The target was a PatA-like N-terminal domain-containing protein from Chloroflexus. Its site was largely helical, with arginines on one side, a cluster of leucines and isoleucines near the C-terminus, and a mixed aromatic and acidic patch.

Target sequence: MALHGTLQQASLRELIDLAVYSSLTGSLDITGERSGRIYFLNGQIYHIECDGQIGSEALGLLLNVQDGTFNVTSGARSEHQSVWGDHESIIRNAERTALRWRRLWHHVPSLNLIPVLVVSEDEAKRQTSVALHVLIEAIDGRKRLNDLATELRWSAMDVVEGVVQLITQRLVQLEHAQPVHREPTPASSPRPTPSVMSSIDRLLAILRS

The starting design was a 79-residue minibinder with three helices: MKTDEELDNEIFQVKPEIYYLAGLILAGDDRPETGEELIRLVQKAFELFKELGVENSGSYDPSHEMVSEALEYYREMNQ

This is the structural model for those sequences.
């Protein structure tokens, strides 16, 4: 039986709990302010996609969708894995990410926005710590926030946090994306890979050796 | 006792410094103090994540691909 409805009828958290309880193998598809998918294998979340993000960041974005619809697609599978661990840890991480996104959204309502320097690059550098200079250098008035994260190899949230600091200092403003420069195709997207979790394991192994 | 918001802010204040030091190492900085400071900040971020109870989180992960690569390079050069 197909299951669908609105997020006013059932919250995303309730739908996830239902998918876990019913041992869903498939996806929970969300369409709304942001659109994405949550993949389950026998009730276990293993992959999430939203707006070019994956894993906990994607789930945090989806948790903030207020007006949307959902659809359960039984049997849907992804070849990717982007979260690991027990259900409670995955949800707790995503809820904290959602809270942080919610605070940042007041300044940055979309990852498709384009930061633009409103002073010279040299002036911006003089007013900021050296740690933000690489972000300032990458701002060219053409790259979206998503594109900056990929180019700099930073998480999207860290890019947004840095840009919010620059906006607060009146060094940057945000503009809308150009129609000709839209999201890359999924096949060619330089998205974060499932190795994010394996990167933690690799780092811990490095630090212990 | 720090609130969750205070811990989040500390983590996001440290993250650009982590990226900066990782970038220096990948660009050829071979000074031991650069690698030692990167390790210190990554360990600090892990301890902050532990206080939040959000171990193994992607967005809170100090070992983002760039950082892991820099640390592997540092280890190879100094161990």
């Amino acid at each position: 039986m197909a299951l669908h409805g609105t997020l006013q009828q059932a919250s995303l958290r309730e739908l996830i709990d239902l998918a876990v309880y019913s041992s869903l193998t498939g996806s929970l598809d969300i369409t709304g302010e942001r659109s994405g998918r949550i993949y389950f294998l026998n009730g276990q979340i293993y992959h999430i996609e939203c707006d070019g993000q994956i894993g906990s960041e994607a789930l945090g974005l989806l948790l903030n969708v207020q007006d949307g619809t959902f659809n359960v697609t039984s049997g849907a599978r992804s070849e990717h894995q982007s979260v690991w661990g027990d259900h409670e840890s995955i949800i707790r991480n995503a809820e904290r990410t959602a809270l942080r996104w919610r605070r940042l959204w007041h300044h940055v309502p979309s990852l498709n926005l384009i930061p633009v320097l409103v002073v010279s690059e040299d002036e911006a550098k003089r007013q900021t710590s050296v740690a933000l200079h690489v972000l300032i250098e990458a701002i060219d008035g053409r790259k979206r926030l998503n594109d900056l994260a990929t180019e700099l190899r930073w998480s999207a949230m860290d890019v947004v946090e840095g840009v919010v600091q620059l906006i607060t200092q009146r060094l940057v403003q945000l503009e809308h994306a150009q129609p000709v420069h839209r999201e890359p195709t999924p096949a060619s997207s330089p998205r974060p890979t499932p190795s994010v979790m394996s990167s933690i394991d690799r780092l811990l192994a490095i630090l212990r050796s | 006792m720090k609130t969750d918001e205070e811990l989040d802010n500390e983590i996001f204040q440290v993250k650009p410094e982590i990226y900066y030091l990782a970038g220096l190492i990948l660009a050829g900085d071979d000074r031991p103090e650069t690698g030692e400071e990167l390790i210190r900040l990554v360990q600090k971020a892990f301890e902050l994540f532990k206080e939040l109870g959000v171990e193994n989180s992607g967005s809170y992960d100090p070992s983002h691909e760039m950082v892991s690569e820099a640390l592997e390079y540092y280890r190879e050069m100094n161990q």

Its first helix lay against the target's R96, R100, R103, W154 and D158. The second covered the target's I200, L203, L204 and L207, and the third reached R153, R202 and I206. All structures and binding effects here were computed, and none was measured. Each step altered the best design so far, called the baseline.

Step 1 put K15F, Q43S and E65L into the binder, and predicted affinity fell sharply. In the baseline, binder K15 and E65 formed salt bridges with the target's D158 and R153, while binder Q43 rested on target L207. The variant could not be placed reliably, so its contacts were unknown. Replacing charged partners with hydrophobic side chains may have hurt, but no single substitution could be blamed.

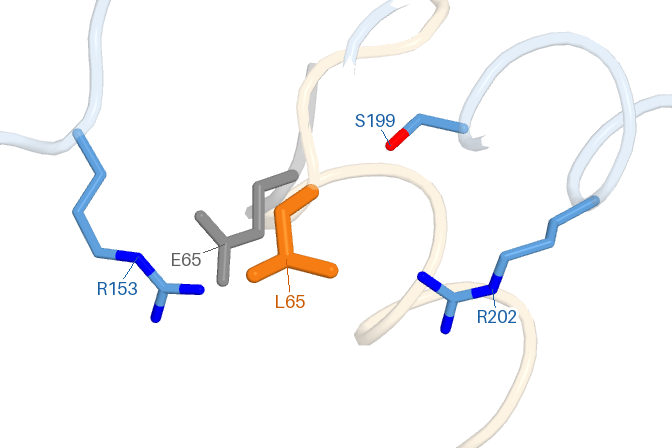
E65L, overlaid on the earlier pose near target R153, S199 and R202, with the old side chain gray, the new one orange and target residues blue. Here and below, any dashes link polar atoms that lie close in one sampled model; the description keeps to bonds found in a majority of the models.

Step 2 made E55D, and the predicted effect on binding was positive. This binder loop residue only grazed target N93, before and after shortening. The pose shifted, however: binder D8 gained a salt bridge to target R96, and binder F12 traded the target's R100 and M157 for G162. Any benefit was probably indirect. This design became the baseline.

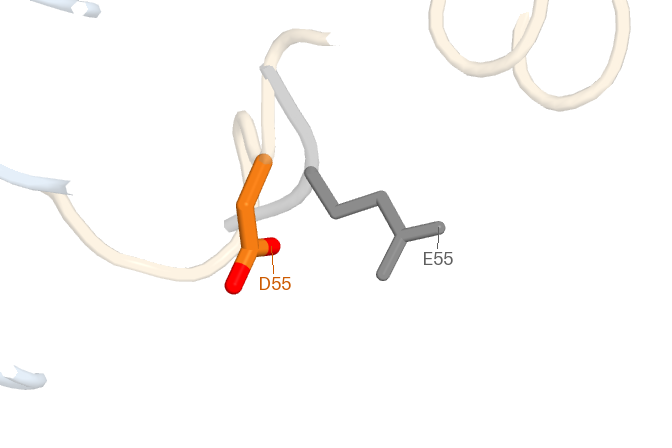
E55D, with no target residue close enough to be drawn.

In step 3, with the binder carrying E5F, E17R and Y20F, predicted affinity fell. All lay in the first helix and kept their target neighbors: position 5 against R103, 17 just reaching A131, and 20 against V130. The pose moved, and binder S57 and L71 left the target's I200 and I206. Removing an acid beside an arginine may have contributed, though that was not tested alone.

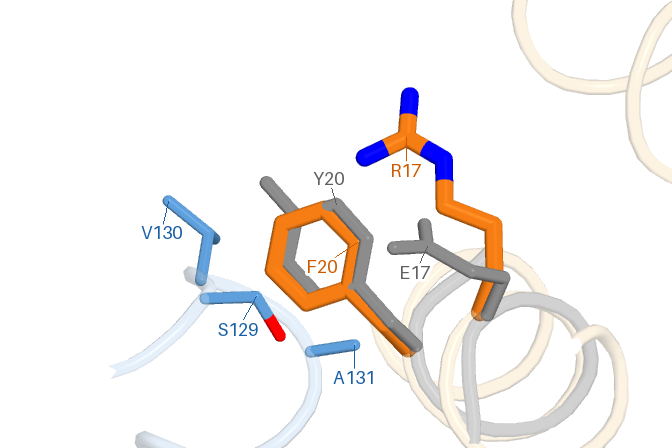
Y20F and E17R, with target S129, V130 and A131.

Step 4 introduced H64N, and predicted affinity held. Both histidine and asparagine rested on target I200 from the binder's third helix, suggesting that this contact did not need a ring. The baseline stayed.

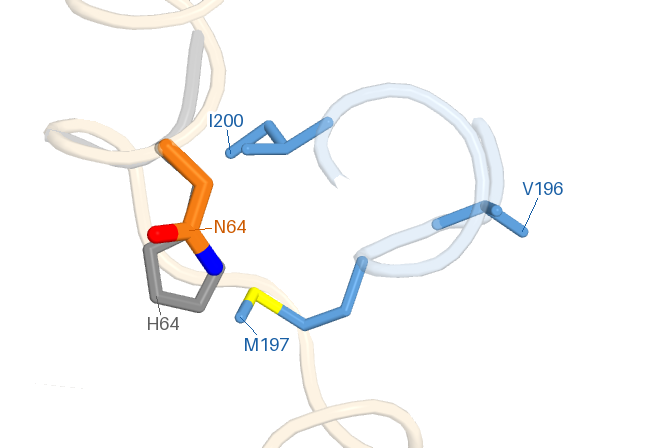
H64N, with target V196, M197 and I200.

Step 5 tried D8I, whose computed effect was neutral. The binder's aspartate had formed salt bridges with target R96 and R103, whereas isoleucine lay against R100 and R103. Arginine offers a hydrocarbon stem as well as a charge, so packing may have replaced ion pairing, helped by a new hydrogen bond from binder N9 to target R103. The substitution was not kept.

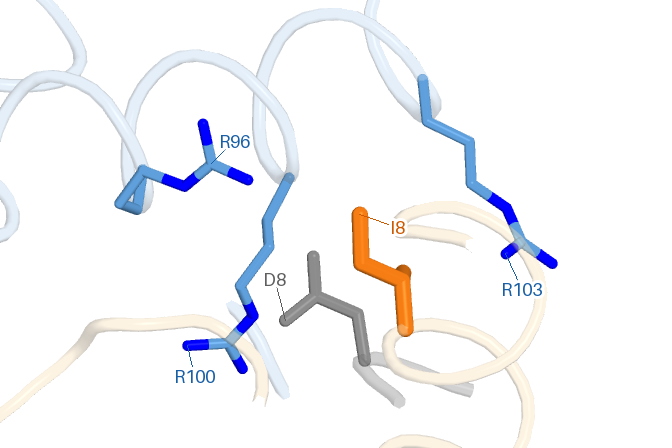
D8I, with target R96, R100 and R103.

When the binder carried F12L in step 6, predicted affinity was about the same. The ring in the first helix had covered the target's D158, E161 and G162, while leucine reached only E161. A smaller hydrophobic side chain apparently sufficed, but the baseline kept phenylalanine.

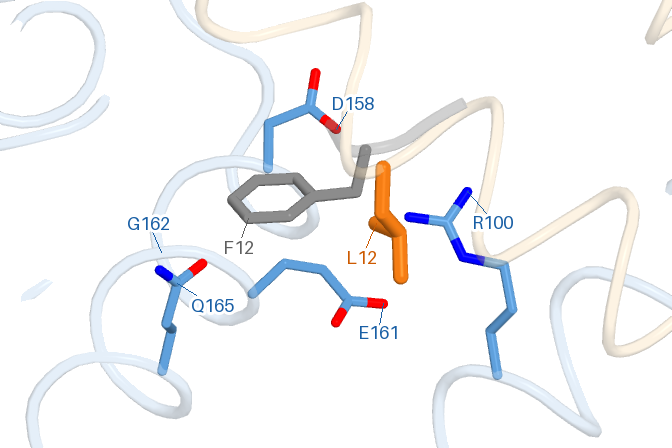
F12L, with target R100, D158, E161, G162 and Q165.

Step 7 put P62A into the binder, and predicted affinity rose. At the start of the third helix, either residue only brushed the target's R153 and W154, with alanine also approaching S155. In the preceding loop, the backbones of binder G53 and V54 gained hydrogen bonds to target R92 and S89. Removing proline's constraint may have let that loop settle differently. This became the baseline.

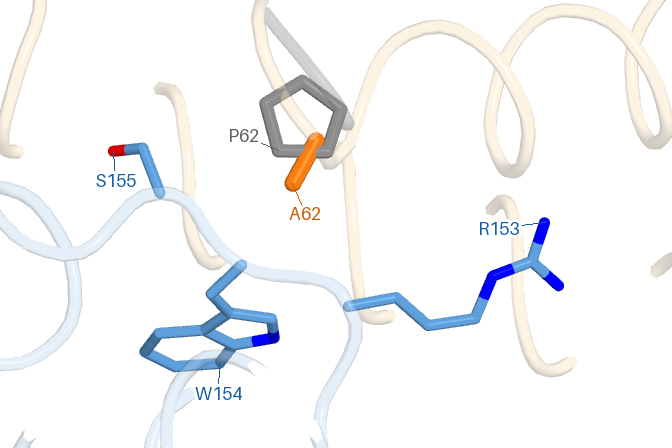
P62A, with target R153, W154 and S155.

Step 8 combined F12Y, Y60K and S68D, with a negative predicted effect. Binder Y12 kept the contacts of phenylalanine, and D68 met target S199. In the binder's loop, K60 preserved the backbone hydrogen bond to target S82 but packed against W84 in place of I54. Binder D61 also ended up near the like-charged target E57. Repulsion or the missing ring at 60 might explain the decline, but the substitutions were not separated.

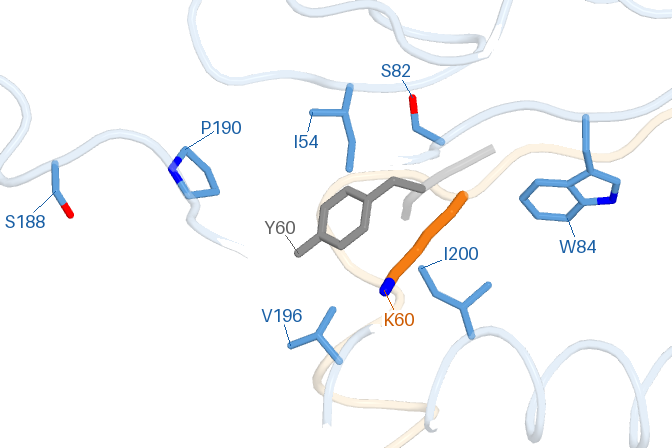
Y60K, with target residues including I54, S82, W84 and V196.

With S68V in step 9, predicted affinity held steady. Serine in the binder's third helix had hardly reached the target, whereas valine packed against its R202 and L203. Meanwhile, binder D8 traded away its salt bridge to target R96 as D4 gained one, and binder V54 lost its bond to target S89. Gains and losses may have canceled, and the baseline stayed.

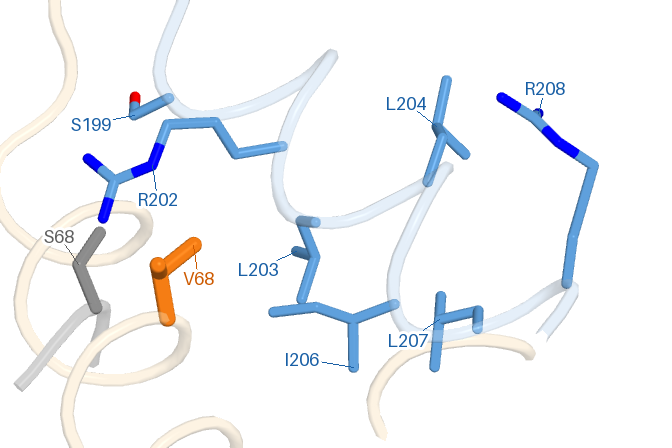
S68V, with target residues including R202, L203, L204 and L207.

Step 10 brought in G53S, S63T and L71A, and the predicted effect was strongly negative. Binder G53 had bonded through its backbone to target R92, binder S63 had skimmed target R153, and binder L71 had packed against target L204. No dependable pose emerged for the variant. Restricting a loop glycine, adding a branched residue to a helix and trimming a hydrophobic contact were all possible causes.

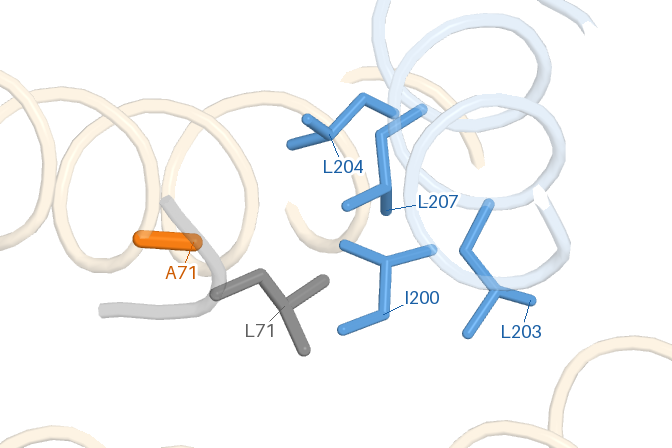
L71A, overlaid on the earlier pose near target I200, L203, L204 and L207.

Step 11 put P16A, G58V and A62P into the binder, and predicted affinity rose. Binder V58 kept glycine's backbone hydrogen bond with target W84 and added packing against the target's S89, I90 and N93. The restored binder P62 now rested on target W154 and S155, while binder A16 drew back from target A131. The pose shifted, bringing binder F12 onto target L132 and W154. Valine filling space that glycine left empty was a plausible explanation, although it was never isolated. All three substitutions entered the baseline, undoing step 7 and suggesting that the preference at 62 depended on its surroundings.

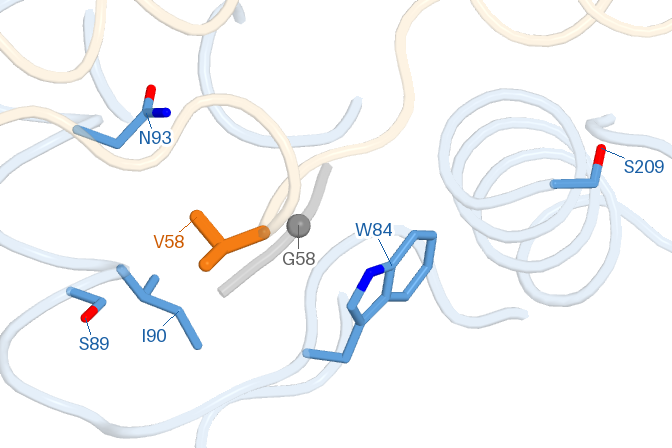
G58V, with target W84, S89, I90, N93 and S209.

In step 12, with the binder carrying M66L, predicted affinity was unchanged. Both side chains lay against target R153 from the third helix, so either seemed able to cover the arginine's stem. Methionine was retained.

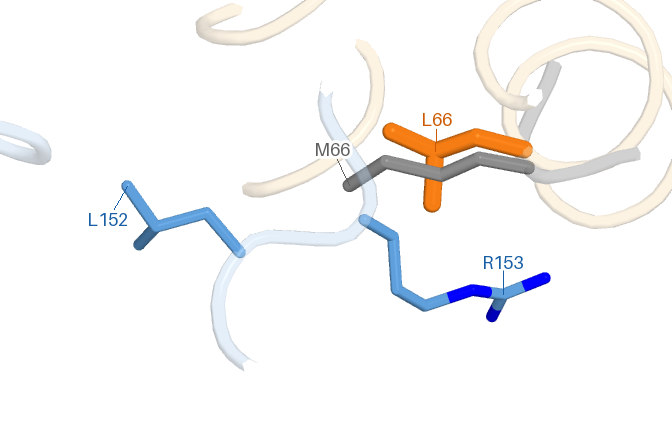
M66L, with target L152 and R153.

Step 13 made Q43K, with a neutral computed effect. Glutamine in the binder's second helix had only a marginal contact with target L207, and lysine made no lasting contact. There was probably little to lose here, and the baseline stayed.

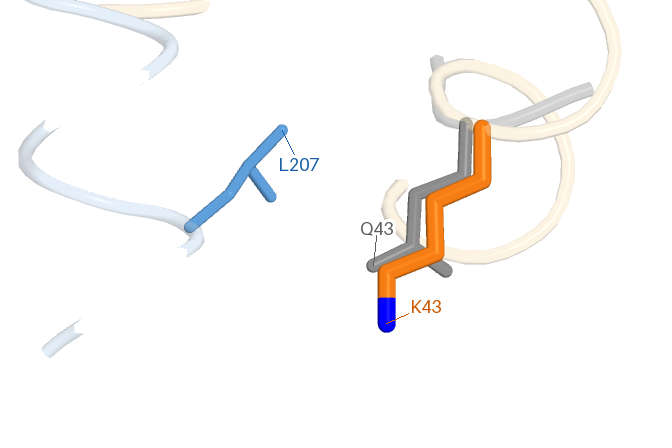
Q43K, with target L207.

Step 14 tried S68V on the newer baseline, and predicted affinity held. The binder's valine again turned a glancing contact into packing against target R202 and L203. As in step 9, covering more surface was not enough for the substitution to be kept.

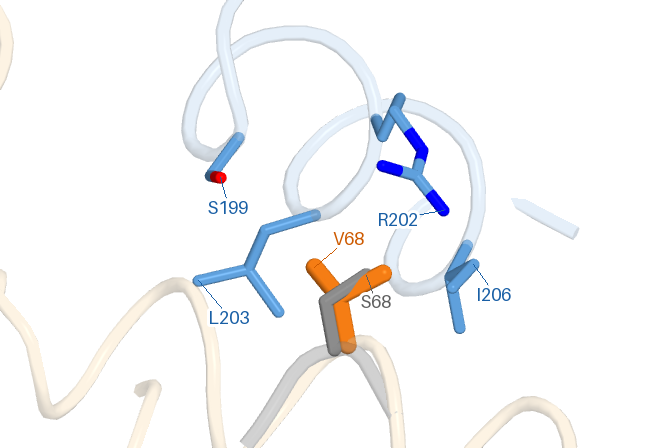
S68V, with target S199, R202, L203 and I206.

With E65D in step 15, expected affinity stayed level. The binder's glutamate now only skirted the target's R153, V196 and S199, while aspartate formed a salt bridge with R202. Binder E72 already paired with that arginine, so another acid may have added little. The baseline stayed.

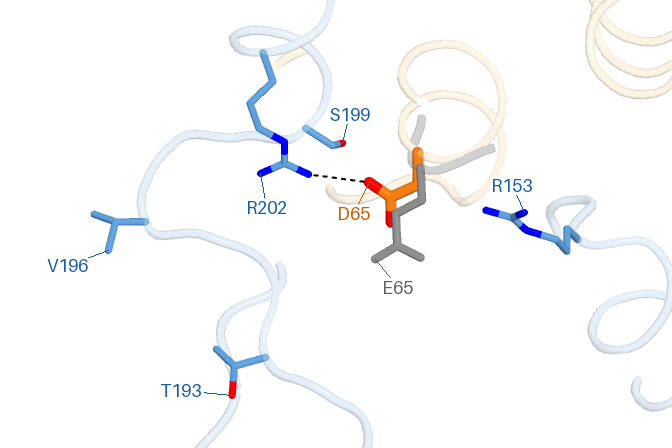
E65D, with target R153, T193, V196, S199 and R202.

Step 16 introduced R75Q, and its predicted effect was neutral. Near the end of the binder's third helix, arginine had packed against target I206 and hydrogen-bonded to S209. Glutamine scarcely reached either, suggesting that these peripheral contacts mattered little. Arginine was retained.

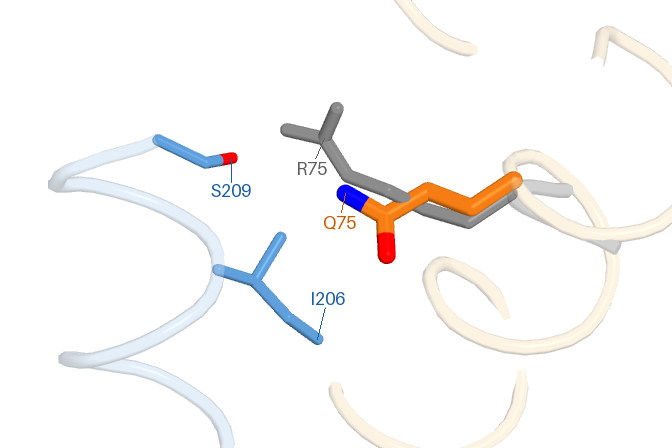
R75Q, with target I206 and S209.

Step 17 put R75N into the binder, and predicted affinity again held. The shorter asparagine only brushed target I206 and lost the bond to S209, supporting the same inference. It was not kept.

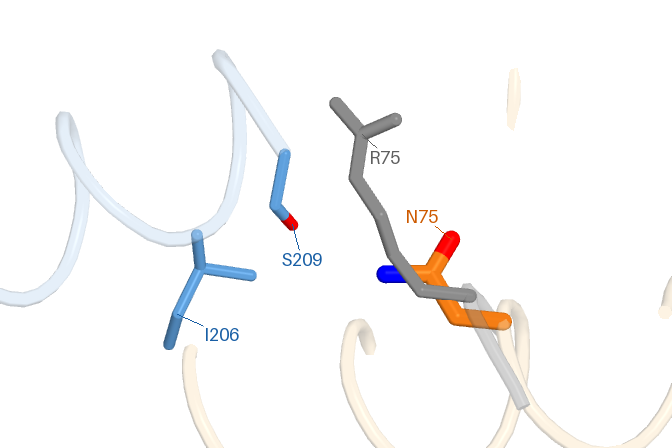
R75N, with target I206 and S209.

The best design overall came from step 11. It differed from the start by P16A, E55D and G58V, and was predicted to bind far better, with a confidently modelled interface.

Final sequence: MKTDEELDNEIFQVKAEIYYLAGLILAGDDRPETGEELIRLVQKAFELFKELGVDNSVSYDPSHEMVSEALEYYREMNQ

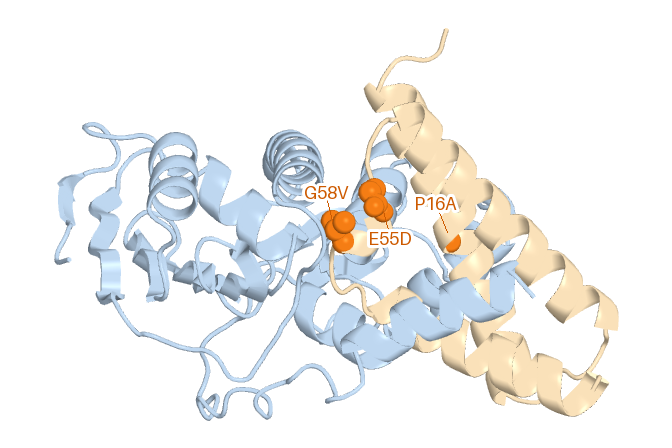
The final complex, with the target pale blue, the binder pale orange and side chains that differ from the start as orange spheres.

For this target, the predictions favored a first helix with a hydrophobic side chain at binder position 12, against the target's W154 and D158 patch, and binder K15 and Y19 pairing with D158. They favored a loop with aspartate at 55, valine at 58 and tyrosine at 60, bonded through its backbone to the target's S82, W84, R92 and N93. Hydrophobic binder residues at 42, 46, 67 and 71 covered the target's L203, L204, I206 and L207, while binder acids at 8, 69 and 72 met the target's R96, R153 and R202. Many of these contacts were never tested individually.

Binder positions 8, 12, 43, 64, 65, 66, 68 and 75 tolerated the single substitutions tried, and an extra contact there did not ensure a predicted gain. The predictions argued most strongly against the combination that stripped charge from binder positions 15 and 65, and the one that replaced G53 while shrinking L71. They also disfavored those containing E5F or Y60K, although each warning applied to the whole set of substitutions.